The target is sucrose-6-phosphate hydrolase from Enterobacterales, possibly just one domain of it.

Target sequence: MKRNCTGQGNACDAPELDASRLEFELSAACAKLDFAGALHLTVDGNGLRLERASLQTGETLTRYWLGEVHHLRVLCDRSSVEIFINHGEGVMSSRYFPDQPARVRFEGASDITLRYWSLRGCMVE

Starting minibinder sequence: SETLAYLRPFFLRALRRAKRYLGADGVRSTFEPFEDVVREDFPGEITDDELRELFEEVAAEVEAE

Co-folded model of the target and the binder:
Amino acid sequence: MKRNCTGQGNACDAPELDASRLEFELSAACAKLDFAGALHLTVDGNGLRLERASLQTGETLTRYWLGEVHHLRVLCDRSSVEIFINHGEGVMSSRYFPDQPARVRFEGASDITLRYWSLRGCMVE
Amino acid sequence: SETLAYLRPFFLRALRRAKRYLGADGVRSTFEPFEDVVREDFPGEITDDELRELFEEVAAEVEAE
């Protein structure tokens, strides 16, 4: 059985979510998302930036999607994230390697619309 | 190889998500993100041909579902 939860608000009211089996969508002009301190997403006027540490060197790996971001759909678990930008205009897939429980925190955003789905078992399959 | 064995279920999950959210036409357009994953996390462990072959195999499987 699948369960769906919908919330709306600004960043200071957004819940910290368990990212271990999570799907959410976000509409915001500016936002920062922190996945267990190990992966960071930044939405601003230039686009979407994804940052995480390299397994090989420890240095920050950065990916960009350049363009105006209107909508993100994110699917994630304890070690991976898929991001669909503007309903498919851009796509990112990444691994991340938290040394703490996999949670996503929303920060630095105002006037956000957030919908999220608590997933059970194999729902994301 | 061990890398290919790891990548296959990762690709399956990601491409099923792409099909569900973008439709069948979106599946094959998502190759670049997997190039990025391999380049970042498995440098030098598989060839470009092995990566393309795995992607094509999994994409075809997902499209047929």

All structures and effects on binding described here come from prediction, with none measured in a laboratory.

## Variant 1: A14T

In the computational screen, A14T is predicted to weaken binding. A14, on the binder's first helix, rests against the target's E82, and threonine keeps that contact while adding a hydrogen bond. Nearby, binder Y21 trades target H87 for E23 and L75, and binder R20 loses its salt bridge to target E23. The new bond may not repay the cost of confining a polar, β-branched side chain within a helix. The starting sequence remains the working design.

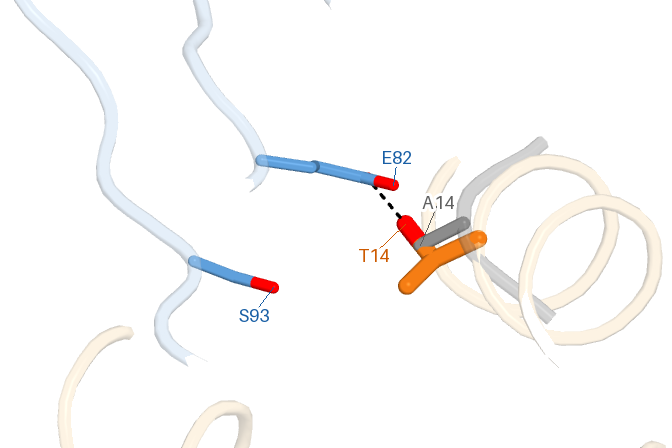
A14T beside target E82 and S93, with the old side chain in gray, the new one in orange and target residues in blue. The close-ups each come from a single predicted structure, whose polar contacts are dashed; the text follows the consensus of the predictions, so the two can differ.

## Variant 2: F10I and R20E

Once F10I and R20E are made, the binder is expected to grip the target more loosely than the working design does. Both sit on helix 1. F10 lies against the target's R95, whereas isoleucine meets F97 in a different binding pose. Reversing the charge at position 20 removes a salt bridge to target E23 and leaves no lasting contact. Either mutation could be responsible, and neither is kept.

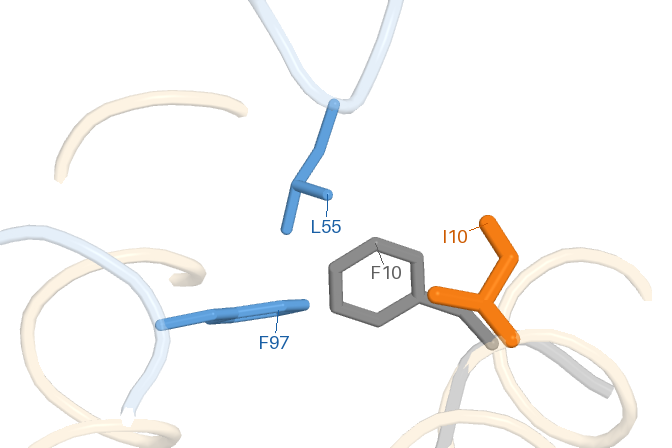
F10I with target L55 and F97, the old binder overlaid on the new pose.

## Variant 3: F10Y

With F10Y, the binder may well bind more avidly, according to the prediction. Tyrosine preserves the aromatic ring against the target's R95 and adds a hydrogen bond to target S93. The extra hydroxyl probably helps because it finds a partner without sacrificing the existing packing. F10Y enters the working design.

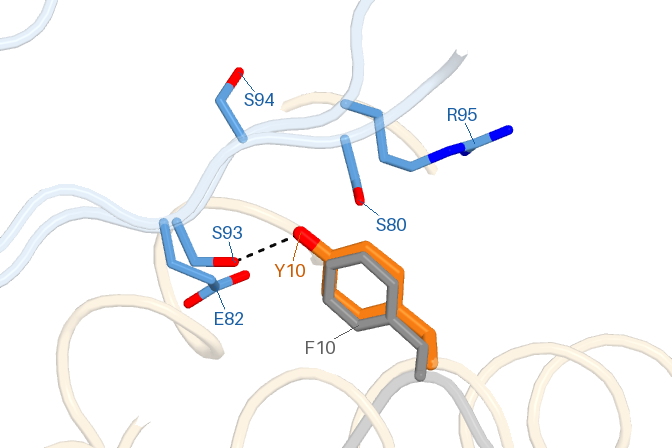
F10Y among target S80, E82, S93, S94 and R95.

## Variant 4: E40R

Binding-wise, the E40R variant is predicted to be severely impaired. E40, on helix 2, forms salt bridges with the target's R52 and R63 and leans on its L61. Arginine still reaches L61, but loses both bridges and brings a positive charge up against R63. Binder P33 also parts from target S93. Turning attraction into repulsion likely explains the large loss, and E40 stays.

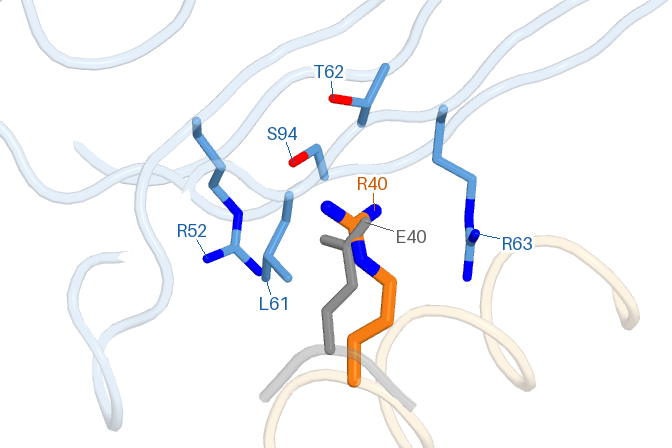
E40R with target R52, L61, T62, R63 and S94.

## Variant 5: R17Y

Against the target, R17Y is predicted to perform far worse than the working design. R17, on helix 1, lies along the target's L75, C76 and E82, forms a salt bridge with D77 and hydrogen-bonds to S80. With tyrosine, the binder cannot be placed reliably, so its new contacts are unknown. A rigid, neutral ring plausibly cannot replace arginine's reach and charge on this acidic patch. R17 is retained.

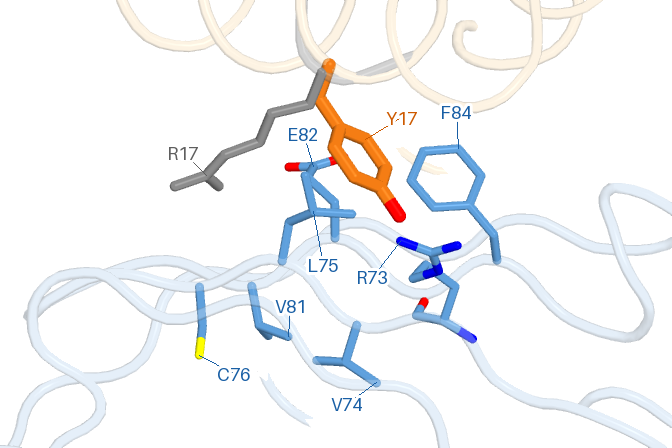
R17Y overlaid on the earlier design's pose, near target R73, L75, C76, E82 and F84.

## Variant 6: A14L and T30V

The predicted result for A14L with T30V is an improvement. On helix 1, the longer leucine keeps its contact with the target's E82 and extends to S93. On helix 2, valine sits against target V91 as threonine did, but offers that nonpolar neighbor a methyl group in place of a hydroxyl. Binder R13 and R17 give up their salt bridges to target D77, with R13 turning to E82 and R17 settling against F84.

Better nonpolar packing is a reasonable explanation, although this variant alone cannot divide the credit. Both mutations join F10Y in the working design.

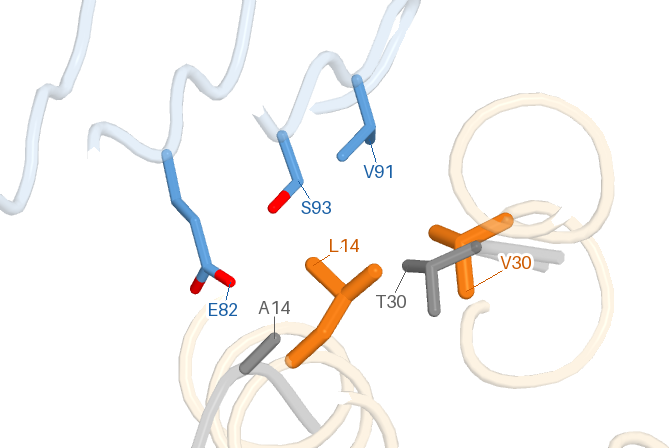
A14L and T30V with target E82, V91 and S93.

## Variant 7: L14T

The screen predicts that L14T greatly weakens binding. Threonine again hydrogen-bonds to the target's E82, but lacks leucine's contact with S93, and binder E40 loses its packing against target R63. Threonine has now fared poorly here in two backgrounds, which suggests that its polarity or branched shape is a liability. L14 stays.

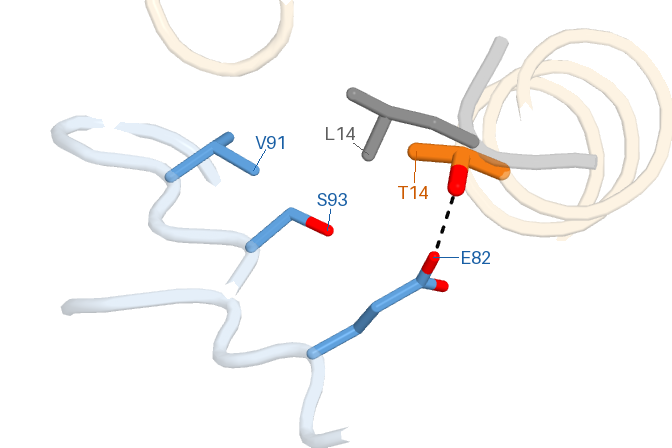
L14T next to target E82, V91 and S93.

## Variant 8: Y21H

Once Y21H is made, the modelled grip is much looser than that of the working design. Y21, on helix 1, spreads across the target's R73, L75 and F84 and hydrogen-bonds to E23. Histidine touches only R73, to which it makes a hydrogen bond. The smaller, more polar ring probably leaves the hydrophobic patch at L75 and F84 poorly covered. Y21 is kept.

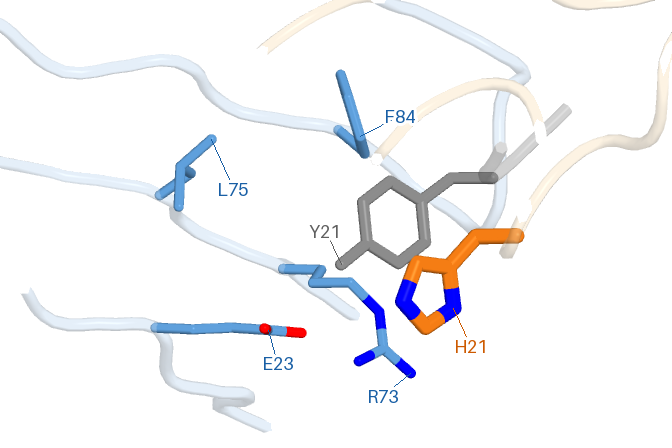
Y21H with target E23, R73, L75 and F84.

## Variant 9: L51F

With L51F, the binder is expected to bind less avidly. Position 51 lies on helix 3, where neither side chain makes lasting contact with the target. Elsewhere, binder L14 loses target S93, while binder R13 and P33 gain target D77 and M92, respectively. These shifts do not clearly explain the result, though a bulkier ring could disturb the binder's own packing. The mutation is dropped.

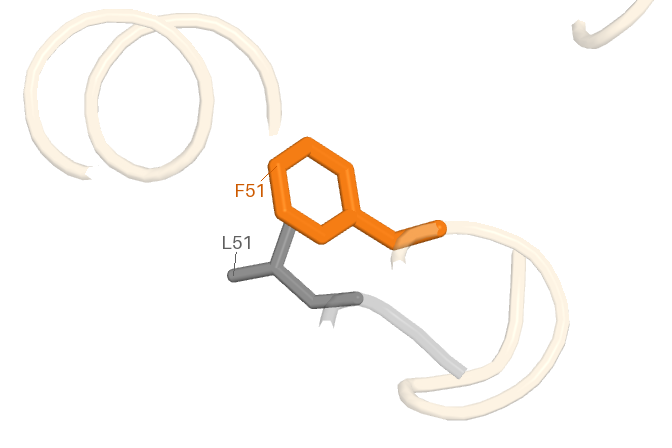
L51F, with no target residue close enough to be drawn.

## Variant 10: L14A

In terms of predicted binding, the L14A variant is essentially unchanged. Alanine still touches the target's E82 but falls short of S93. Binder Y10 exchanges its hydrogen bond to target S93 for packing against S80, and binder R13 and R17 shift back toward target D77 and C76.

This variant retains T30V, so valine probably supplied much of the gain in variant 6. It also suggests that threonine's problem at position 14 lies in its own chemistry, since the even smaller alanine is tolerated. The working design keeps L14.

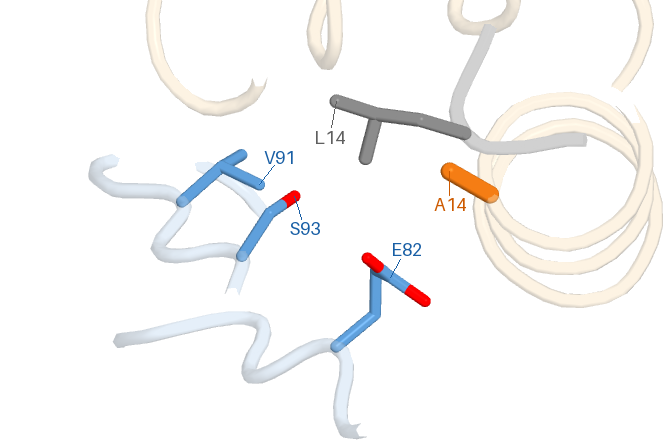
L14A beside target E82, V91 and S93.

## Variant 11: R13N

In the model, R13N performs worse against the target than the working design. R13, on helix 1, forms a salt bridge with the target's E82, which asparagine only grazes. The replacement is likely too short, as well as uncharged, to engage this acidic surface. R13 remains.

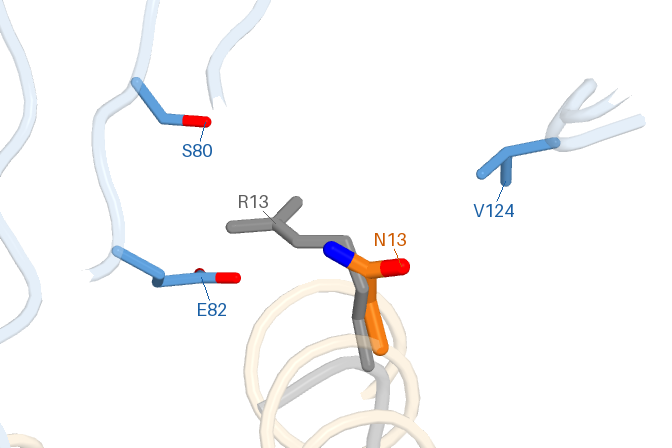
R13N near target S80, E82 and V124.

## Variant 12: F42I

F42I amounts to a large predicted setback. F42, in the loop after helix 2, rests against the target's R95, while isoleucine has no persistent contact with the target. A flat aromatic ring suits arginine's side chain, and the shorter, branched replacement apparently cannot reach it. Binder R13 gains a salt bridge to target D77, but that does not make up the loss. F42 stays.

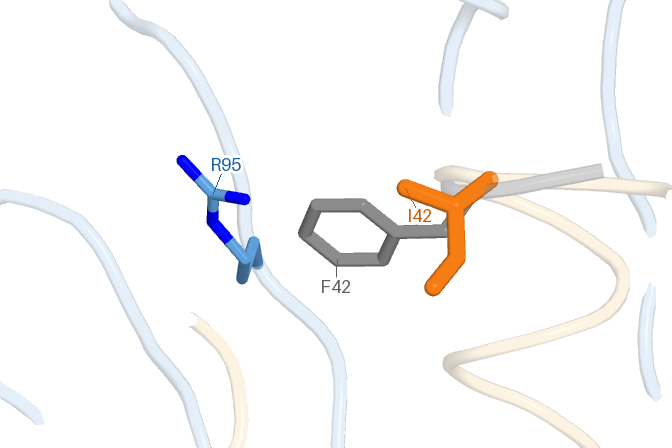
F42I alongside target R95.

## Variant 13: D41T

In the screen, D41T is predicted to weaken binding sharply. D41, at the end of helix 2, forms salt bridges with the target's R52 and R95 and also packs against R95. The threonine variant yields no trustworthy binding pose. Neutral threonine cannot make either bridge, which suggests that the aspartate helps anchor the binder between these two arginines. D41 is retained.

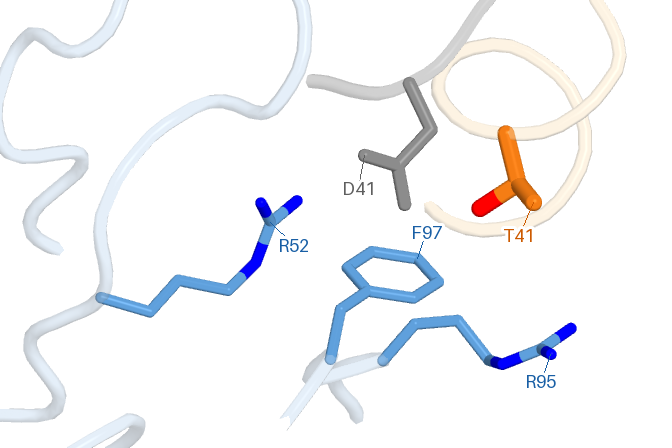
D41T with target R52, R95 and F97.

## Variant 14: Y10F

After Y10F, the binder is predicted to hold the target less tightly than the working design does. The ring still lies against the target's R95 and now touches S80, but the hydrogen bond to S93 disappears. This reversal agrees with variant 3 and supports a useful role for the hydroxyl, although variant 10 shows that a design can lose this particular bond without a net penalty. Y10 stays.

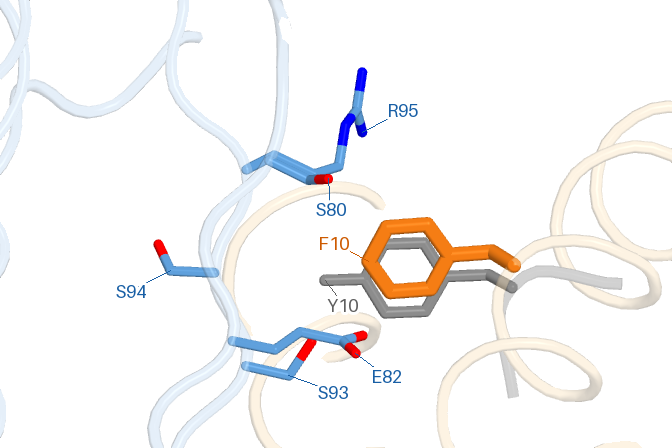
Y10F amid target S80, E82, S93, S94 and R95.

## Variant 15: R13Y and F42W

With R13Y and F42W, the prediction is for much less avid binding. Tyrosine gives up the salt bridge to the target's E82 and only brushes D77, while tryptophan preserves the loop's contact with target R95. Binder R17 also loses its bridge to target E82, and binder Y10 and L14 both lose their contacts with target S93.

The lost contacts cluster on helix 1, consistent with a need for arginine at position 13, but the larger ring at 42 could also contribute. Neither mutation is carried forward.

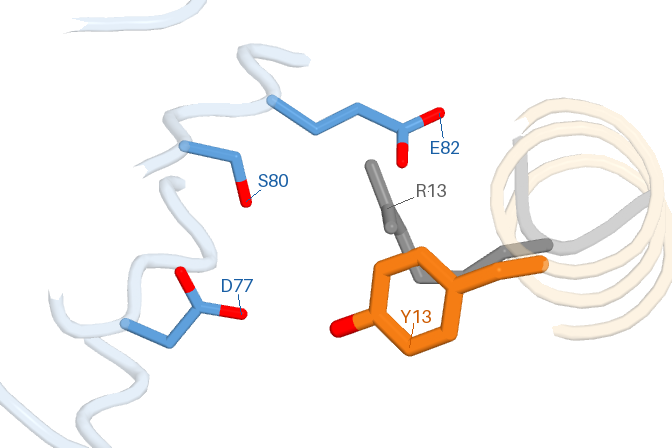
R13Y near target D77, S80 and E82.

## Variant 16: Y6V and E40Q

Predicted binding is impaired in the variant carrying Y6V and E40Q. Y6, early in helix 1, hydrogen-bonds to the target's R95, whereas valine makes no lasting contact. Glutamine at position 40 keeps the packing against target L61 and R63, but replaces the salt bridges to R52 and R63 with a hydrogen bond to R63. Both mutations remove polar interactions, so their costs cannot be separated. Both are discarded.

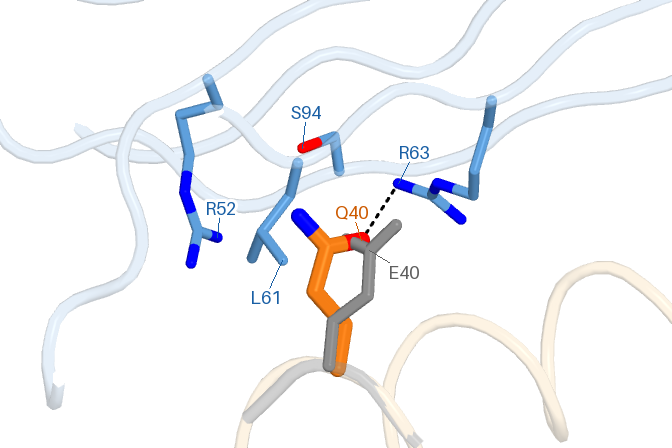
E40Q with target R52, L61, R63 and S94.

## Variant 17: R13Q and E40Q

Against the target, R13Q with E40Q is computed to fare worse than the working design. Q13 loses the salt bridge to the target's E82 and only skims D77, S80 and E82. Q40 again keeps its packing and hydrogen-bonds to target R63, without either salt bridge. Neutral amides seem to be poor substitutes for these charges, though neither mutation is tested alone. The working design is unchanged.

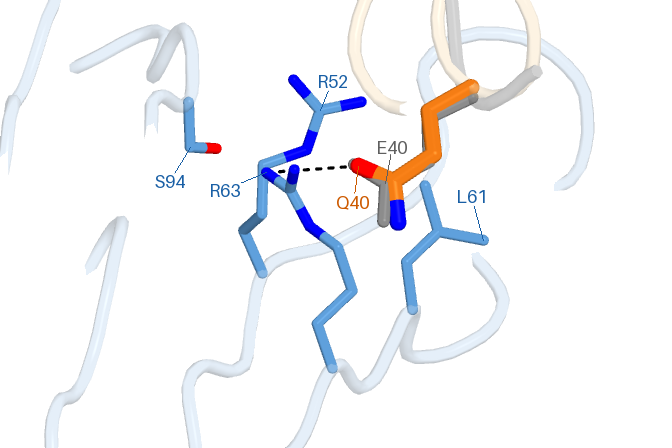
E40Q, here in the R13Q background, beside target R52, L61, R63 and S94.

## What the target wants from a binder

The best design is variant 6, which carries F10Y, A14L and T30V and is predicted to bind far better than the starting sequence, with a confidently modelled interface.

Final sequence: SETLAYLRPYFLRLLRRAKRYLGADGVRSVFEPFEDVVREDFPGEITDDELRELFEEVAAEVEAE

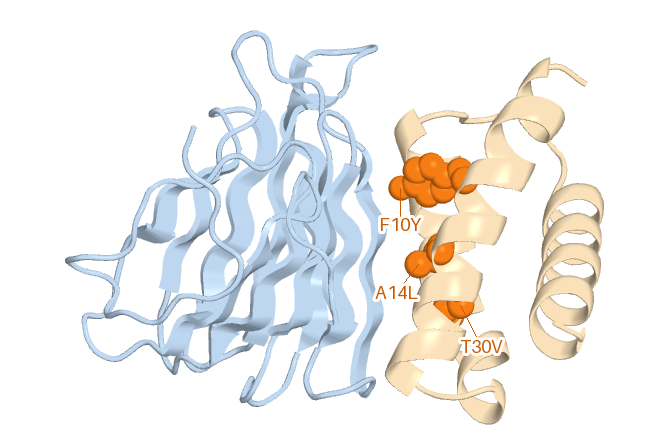
The final complex, with the target in pale blue, the binder in pale orange and the side chains that differ from the start as orange spheres.

The predictions favor a binder that matches two oppositely charged regions of the target's β-strand surface. On helix 1, arginines at 13 and 17 face the acidic patch around target E82 and D77. On helix 2, acidic residues at 40 and 41 meet target R52, R63 and R95, supported by a salt bridge from binder D36 to R63.

Aromatic side chains are favored at binder positions 10, 21 and 42. Y10 and F42 lie against target R95, with Y10 also bonding to S93, while Y21 covers target R73, L75 and F84. Binder Y6 bonds to R95 too, though its contribution is never isolated. Valine appears preferable at binder position 30, opposite target V91, and position 14 accepts either alanine or leucine.

The predictions argue against threonine at binder position 14, a positive charge at 40, neutral replacements for the charges at 13, 17 and 41, smaller side chains at 21 and 42, and phenylalanine at 51, away from the interface. An added hydrogen bond is favored when, as with Y10, the side chain already suits its site and keeps its packing.